# Fitting a minibinder to a DUF4440 protein

How can a small helical protein grip a surface that is both charged and oily? The site on this target, a DUF4440 domain-containing protein from Alteromonadales, mixes arginines and other polar side chains with leucines and aromatic rings. A binder has to cover the nonpolar parts without burying charges that lack a partner. Every structure and binding effect described here is computed, and none is measured.

Target sequence: MTQKITQELLDELISLERQLLEPNVRESKERLSVMLDDDFYEISANGLLFNKRHVLSRLPNEKVPQFYNQDFRGQMLAENIAQLTYQAAYRRNAYSNLQYSFRMSIWRKNTSSWQLLFHQGTPSPEFALKYD

Starting binder, 65 residues: MSDEEKFEEMKRLMREGDDASIDELFDLMDRLEEAVESADDPEARRRKPIYYNTFLDKYSILEFI

In silico complex, binder last:
């Protein structure tokens, strides 16, 4: 059932994952609504489930953290379902320490577009950031 | 509200987990962050890193992607 993801699709999904971190996307309910599957939910490090409604209601009003992500891997779980995993770090603002995690996303293609179906991170110890 | 009382209220709202409790949790986080950001006396300025690194970051619930 698992099959190799093409590099072209992997690059597309990485681009979509990174767009969700951009201030102009996170500030827009309309753009978020297009990118999130209607069945979307995520599980926070504190064990809370947030569905699409919670994200749309909260994210536009929250300050955008500084984000880092690296070492993306991907695979197909089914014909129109892909899984990404990657290393991530963020800090809420200049007063915060970096929070490191390994994250997983499931993307599903609906009609003509890929939408984020599931997201979860696992907190991790510090690792070297690969940024320029 | 003391830091301990804020912590216990946040944990209670997280345990409830329904839409109303999650909305209330968001409001609490906004009020706490606003209080931290709006304070400009010398004591408040010294405490900002402590609040963010031990309270707000520790209890930040939104790890969207």
């Amino acid at each position: 059932m698992t099959q190799k993801i093409t590099q072209e699709l992997l690059d597309e999904l990485i681009s979509l994952e990174r767009q969700l971190l951009e201030p102009n996307v996170r500030e827009s309910k309309e753009r978020l609504s297009v990118m999130l599957d209607d069945d979307f939910y995520e599980i926070s490090a504190n064990g809370l489930l947030f569905n699409k409604r919670h994200v749309l209601s909260r994210l536009p009003n929250e300050k955008v953290p500084q984000f880092y992500n690296q070492d993306f891997r991907g695979q197909m779980l089914a014909e129109n379902i892909a899984q990404l995993t990657y290393q991530a770090a963020y800090r809420r603002n200049a007063y915060s320490n970096l929070q490191y995690s390994f994250r997983m996303s499931i993307w599903r293609k609906n009609t003509s577009s890929w939408q984020l179906l599931f997201h979860q991170g696992t907190p991790s110890p510090e690792f070297a950031l690969k940024y320029d | 509200m003391s830091d301990e009382e804020k912590f216990e209220e946040m944990k209670r709202l997280m345990r409830e987990g329904d839409d109303a409790s999650i909305d209330e949790l968001f409001d609490l986080m906004d009020r706490l962050e606003e209080a931290v950001e709006s304070a400009d006396d010398p004591e408040a300025r010294r405490r900002k890193p402590i609040y963010y690194n031990t309270f707000l970051d520790k209890y930040s619930i939104l790890e969207f992607i």

At the start, the binder's second helix lays I22 and F26 against target F50 and offers acidic side chains to target R53, R58, K63 and R92. Its third helix meets the target loop around Y95, and its tail, residues 60 to 65, reaches target L20, L21 and F40. This is the first working design, and an edited design replaces it only when predicted to do better.

## 1. D19A and Y59F

What happens when D19A removes a charge from the second helix and Y59F removes a hydroxyl from the third? The pair is predicted to impair binding, so the starting design stays.

Binder D19 forms a salt bridge with target R53 and a hydrogen bond with H54, neither of which an alanine side chain can make. Binder Y59 only grazes target N46. The lost carboxylate is thus the likelier cause, though the edited binder cannot be placed reliably enough to check.

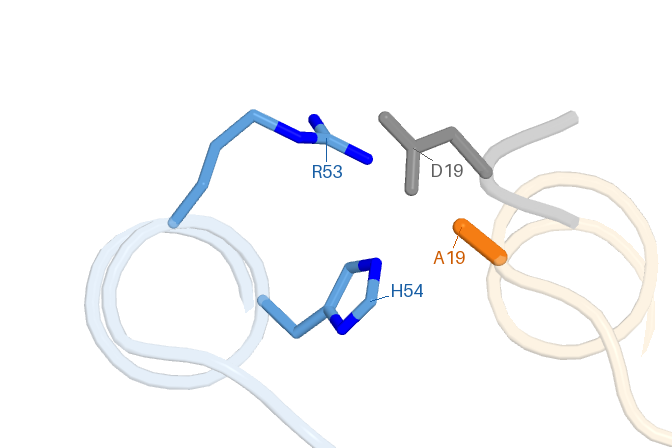
D19A is overlaid on the earlier pose near target R53 and H54, with the old side chain gray, the new one orange and target residues blue. These views use one predicted model apiece and draw its polar contacts as dashes; the text follows the consensus of the predictions, so the two can differ.

## 2. E63P and F64L

How does the tail respond to E63P and F64L? These edits are predicted to improve binding, and both enter the working design.

Proline gives up the glutamate's salt bridge to target R103 and its hydrogen bond to the A45 backbone. Where binder F64 lies against target L36, F40 and E42, leucine settles against V55 and L59 and makes a backbone hydrogen bond with target R26. Elsewhere, binder N53 and D57 gain polar contacts with target R92, although binder D19, L62 and I65 lose some packing. Proline may stiffen the tail in a shape that seats the leucine, but their contributions cannot be separated.

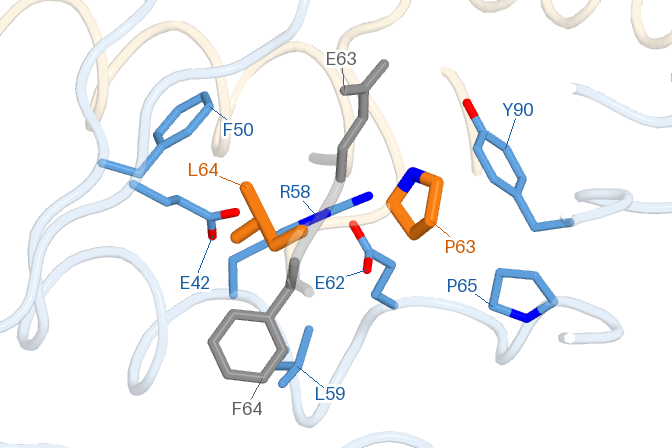
F64L and E63P are shown among target E42, F50, R58, L59, E62, P65 and Y90.

## 3. M14R and M29G

What comes of replacing two methionines through M14R and M29G? The result is a large predicted loss, and neither edit is kept.

Binder M14, in the first helix, rests on target L48, while binder M29 brushes target R58. No dependable pose emerges afterward. Arginine plausibly suits a leucine neighbor poorly, and flexible glycine may loosen the second helix.

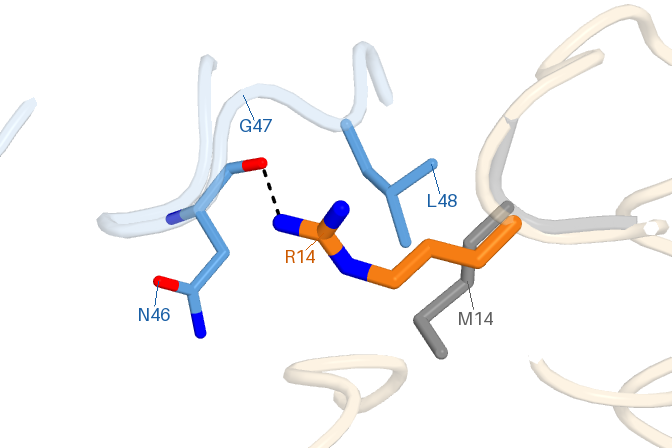
M14R is shown beside target N46, G47 and L48.

## 4. F26E, D30M, L64Y and I65N

What if F26E and D30M in the second helix accompany L64Y and I65N in the tail? The calculation strongly disfavors this design and cannot place it with confidence.

Binder F26 covers target F50, H54 and R58, and binder D30 pairs with that arginine. The edits put a charge where the ring sits and remove the charge from the salt bridge. They also make the tail more polar, so any of several changes could be responsible.

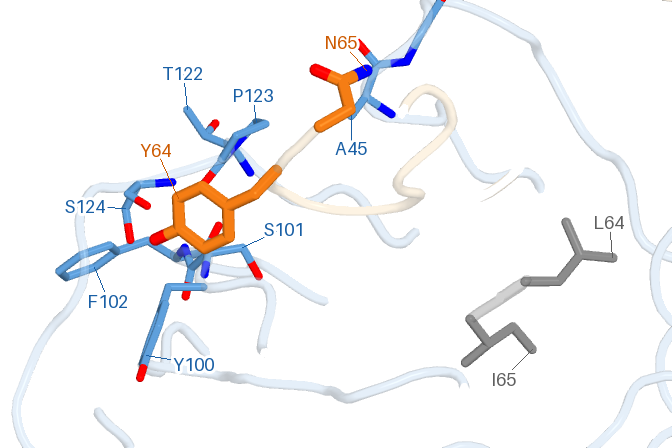
L64Y and I65N are overlaid on the earlier pose, with target A45, N46, Y100 and F102 among the residues drawn.

## 5. M14K and L64H

How do M14K and L64H fare together? They are expected to reduce affinity sharply.

Both replace nonpolar side chains that touch nonpolar partners: target L48 for binder M14, and target V55 and L59 for binder L64. Lysine and histidine cost more to pull out of water, a reasonable explanation that the uncertain new pose cannot confirm.

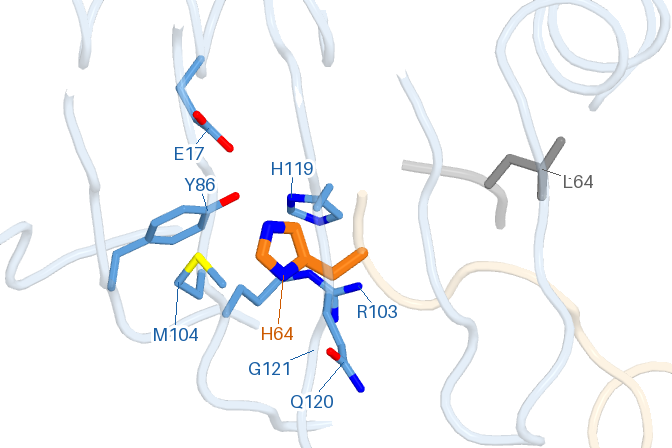
L64H is superimposed on the earlier pose near target E17, Y86, R103 and H119.

## 6. M14I and P49A

What about two nonpolar exchanges, M14I and P49A? They are predicted to weaken binding and are set aside.

Isoleucine still meets target L48, and alanine still meets target Y95, so the direct contacts do not explain the result. Farther off, binder E37 trades its salt bridge with target K63 for simple packing, and binder N53 loses a hydrogen bond to target R92 and contact with Y95. These losses may outweigh new packing by binder R46 and I65.

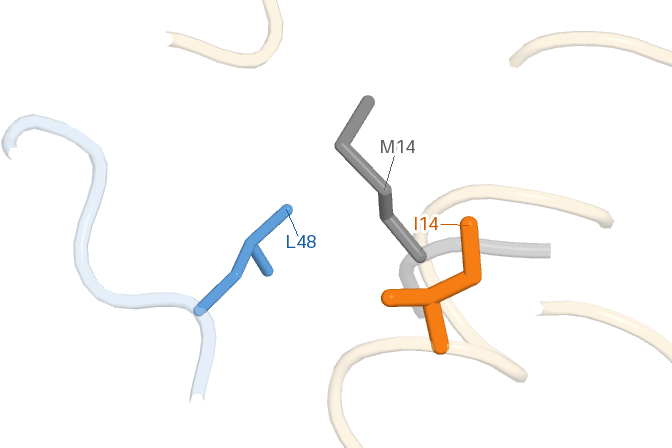
M14I is shown at target L48, with the old binder laid onto the new pose.

## 7. D57Y and L62Y

What do two tyrosines, from D57Y and L62Y, do near the start of the tail? They bring a large predicted loss, with no trustworthy pose.

Binder D57 forms a salt bridge with target R92 and a hydrogen bond with S96, while binder L62 lies against target E62 and R92. Tyrosine cannot replace the aspartate's charge, and two bulky rings may crowd the arginine.

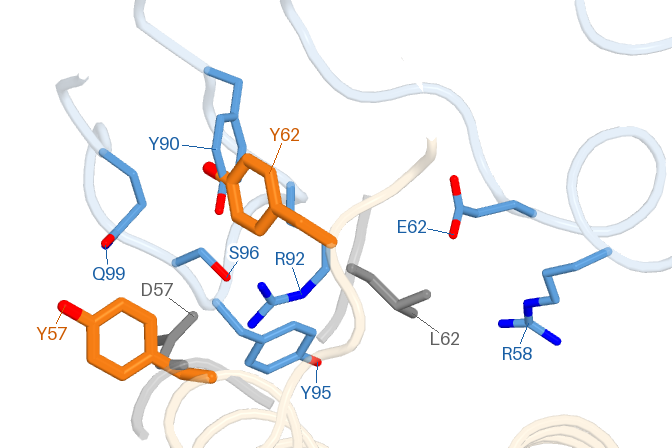
L62Y and D57Y are overlaid on the earlier pose among target E62, Y90, R92, Y95 and S96.

## 8. F26L, L56Y, D57I and Y59N

Where does combining F26L with L56Y, D57I and Y59N lead? Binding is predicted to weaken greatly, and the binder's position becomes uncertain.

Leucine offers less surface than phenylalanine to target F50 and H54. Target R92 faces both a larger replacement for binder L56 and the loss of its charged partner, binder D57. Binder Y59 makes a backbone hydrogen bond with target N46, which may depend less on the side chain.

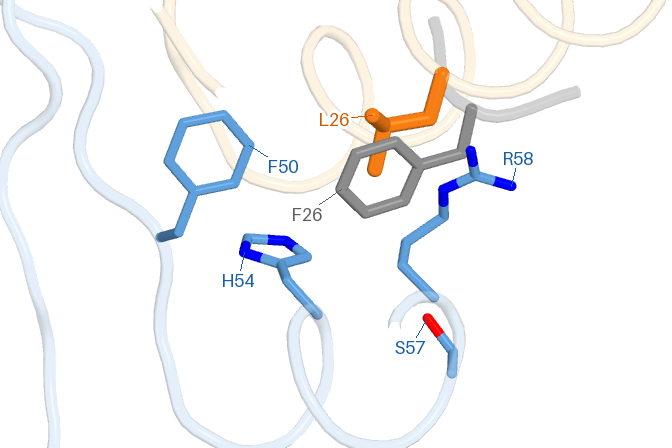
F26L is shown against target F50, H54, S57 and R58.

## 9. P49I and I65P

What follows when P49I removes one proline and I65P adds another? The pair is predicted to impair binding severely.

Isoleucine keeps the contact with target Y95, and the terminal proline meets target E17 and H119 in place of the light touches of binder I65. However, the binder shifts: its M14 leaves target L48, and its D19 and N53 lose hydrogen bonds to target H54 and R92. A local gain in packing can apparently be paid for across the interface.

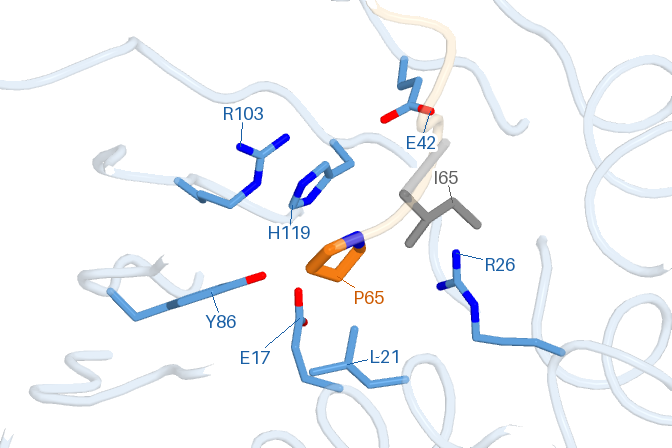
I65P is shown with target E17, L21, R26, E42 and H119.

## 10. F26T, D30W, L56W and L64R

How does the site receive F26T, D30W, L56W and L64R? The set is heavily disfavored by the calculation, which finds no convincing pose.

The design gives up the ring against target F50 and an acid paired with R58, adds bulk beside target R92, and puts a charge where leucine meets target V55 and L59. The tryptophans supply nonpolar surface, but presumably not where it is useful.

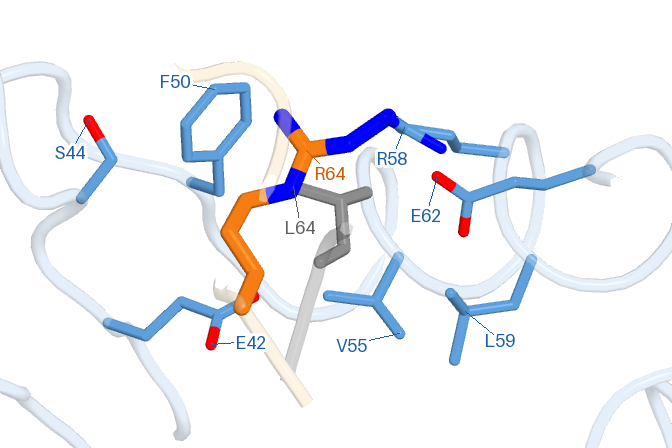
L64R is shown among target E42, F50, V55, R58, L59 and E62.

## 11. P49D and P63E

What if P63E restores the original glutamate while P49D adds another acid? Affinity is expected to fall, so the working design keeps both prolines.

Binder E63 regains the salt bridge to target R103 and hydrogen-bonds to Y90. Binder D49, however, leaves target Y95 and only skims target K63, while binder N53 loses contact with Y95 and a hydrogen bond to target R92. A looser hold on that loop may cost more than the salt bridge returns.

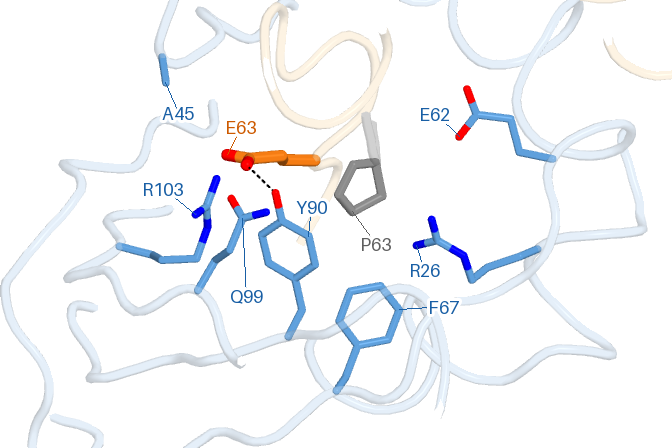
P63E is shown with target R26, A45, E62, Y90 and R103.

## 12. N53R and L64F

What is the effect of N53R together with L64F? It is a large predicted loss.

Binder N53 hydrogen-bonds to target R92 and N93 and touches Y95, whereas arginine hardly reaches R92 and N93. Binder L56 and D57 also lose their packing and salt bridge with target R92, suggesting that a second positive charge is unwelcome there. Phenylalanine abandons target V55 and L59 for L21 and H119.

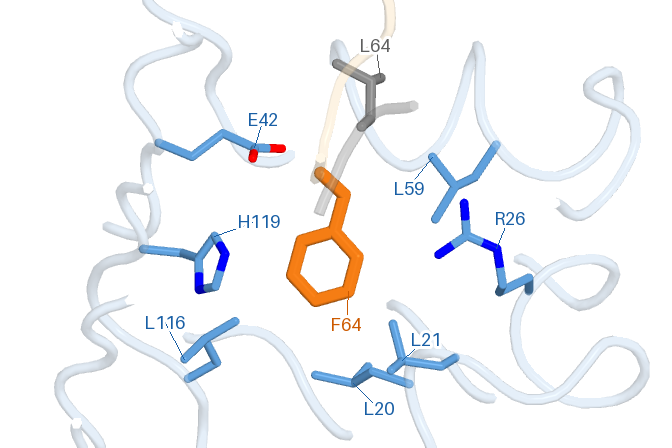
L64F is shown among target L20, L21, R26, E42, L59 and H119.

## 13. F26Q, P49L, L64T and I65N

How does a design with F26Q, P49L, L64T and I65N compare? It is expected to reduce affinity greatly, and its placement is unresolved.

Leucine could in principle still cover target Y95. The other edits turn nonpolar side chains polar, including those facing target F50, V55 and L59. Poorer burial of that patch is a plausible cause, though no single edit can be blamed.

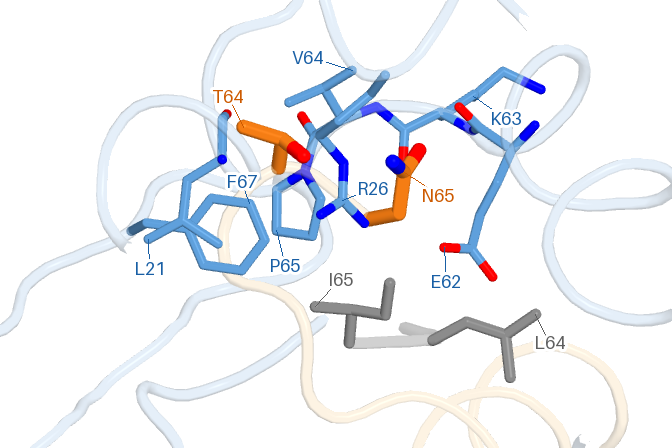
L64T and I65N are overlaid on the earlier pose near target L21, R26, E62, P65 and F67.

## 14. N53E and L64F

What changes when L64F is paired with N53E? This design is predicted to impair binding, though by less than its arginine counterpart, and is not kept.

The glutamate replaces asparagine's hydrogen bonds with a salt bridge to target R92. Phenylalanine again leaves target V55 and L59, this time for Y90 and R103, and binder E37 loses its salt bridge with target K63. Designs 12 and 14 differ only at binder position 53, which suggests that an acid suits the neighborhood of target R92 better than a base.

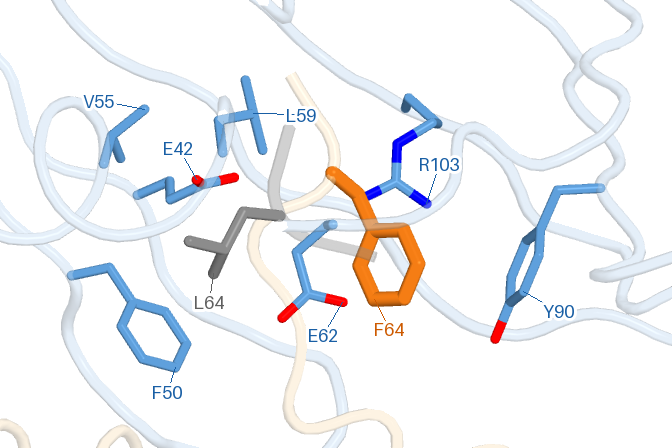
L64F is shown with target E42, V55, L59, Y90 and R103.

## 15. M14A, I50F, P63K and L64R

What results from M14A and I50F in the helices, with P63K and L64R in the tail? They are predicted to weaken binding markedly, leaving no reliable pose.

Alanine shortens the reach toward target L48, and phenylalanine enlarges a side chain that only brushes target Y95. The tail gains positive charges close to target R26 and loses its leucine, so repulsion and lost packing may both contribute.

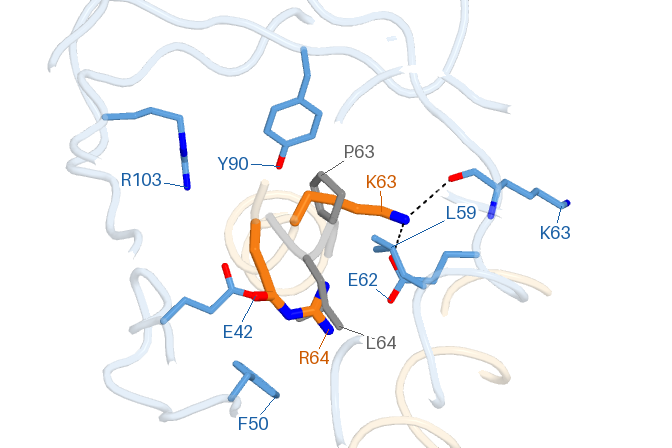
L64R and P63K are shown among target E42, F50, L59, E62, K63, Y90 and R103.

## 16. D19E, P49Y, Y59N and S60D

What do D19E, P49Y, Y59N and S60D do together? They are predicted to strengthen binding greatly, and all four join the working design.

Before the edits, binder D19 only hydrogen-bonds to target H54. The longer glutamate stays in touch with H54, hydrogen-bonds to target N51 and forms a salt bridge with target R53. Binder Y49 spreads over target N93 as well as Y95. Binder N59 preserves the backbone hydrogen bond with target N46, and binder D60 sits against target A45 and N46, with a backbone hydrogen bond of its own, where serine makes only glancing contact.

Binder N53 again loses a hydrogen bond to target R92 and contact with Y95, so those losses alone do not decide an outcome. Longer reach and broader coverage may explain the gain, but the credit belongs to the set.

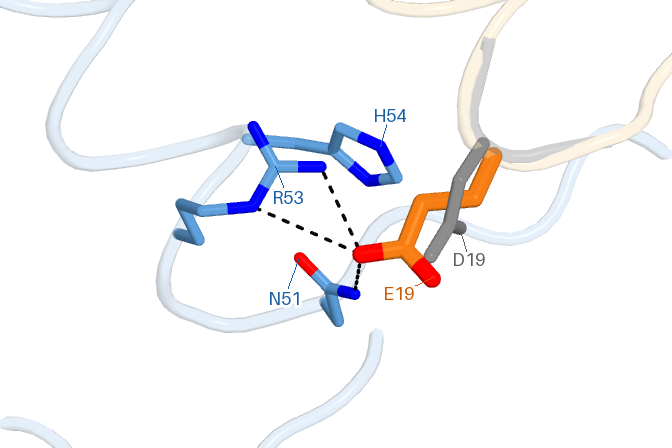
D19E is shown beside target N51, R53 and H54.

## What the target asks of a binder

Design 16 is the best overall, with a large predicted gain over the start. It carries D19E, P49Y, Y59N, S60D, E63P and F64L.

Final sequence: MSDEEKFEEMKRLMREGDEASIDELFDLMDRLEEAVESADDPEARRRKYIYYNTFLDKNDILPLI

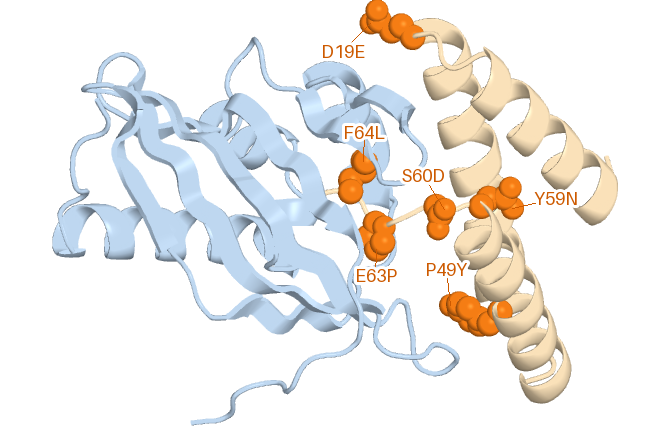
The final complex is shown with the target pale blue, the binder pale orange and side chains that differ from the start as orange spheres.

The predictions favor a nonpolar center, with binder I22 and F26 on target F50 and H54, binder M14 on target L48, and binder L64, following a proline, against target F50, V55 and L59. Around it they favor acids facing the target's bases: binder E19 and D23 at target R53, binder D30 and E33 at target R58, binder E37 at target K63, and binder D57 at target R92. The favored design also covers the target's loops, with binder Y49 on N93 and Y95 and binder D60 on A45 and N46.

The predictions disfavor designs that put positive charges at binder positions 14, 53, 63 or 64, replace F26 or L64, or remove the acids at 19, 30 or 57. Because the edits always come in groups, each of these preferences is an inference. Together they point to well-fitted nonpolar side chains at the center, bordered by acids long enough to reach their partners.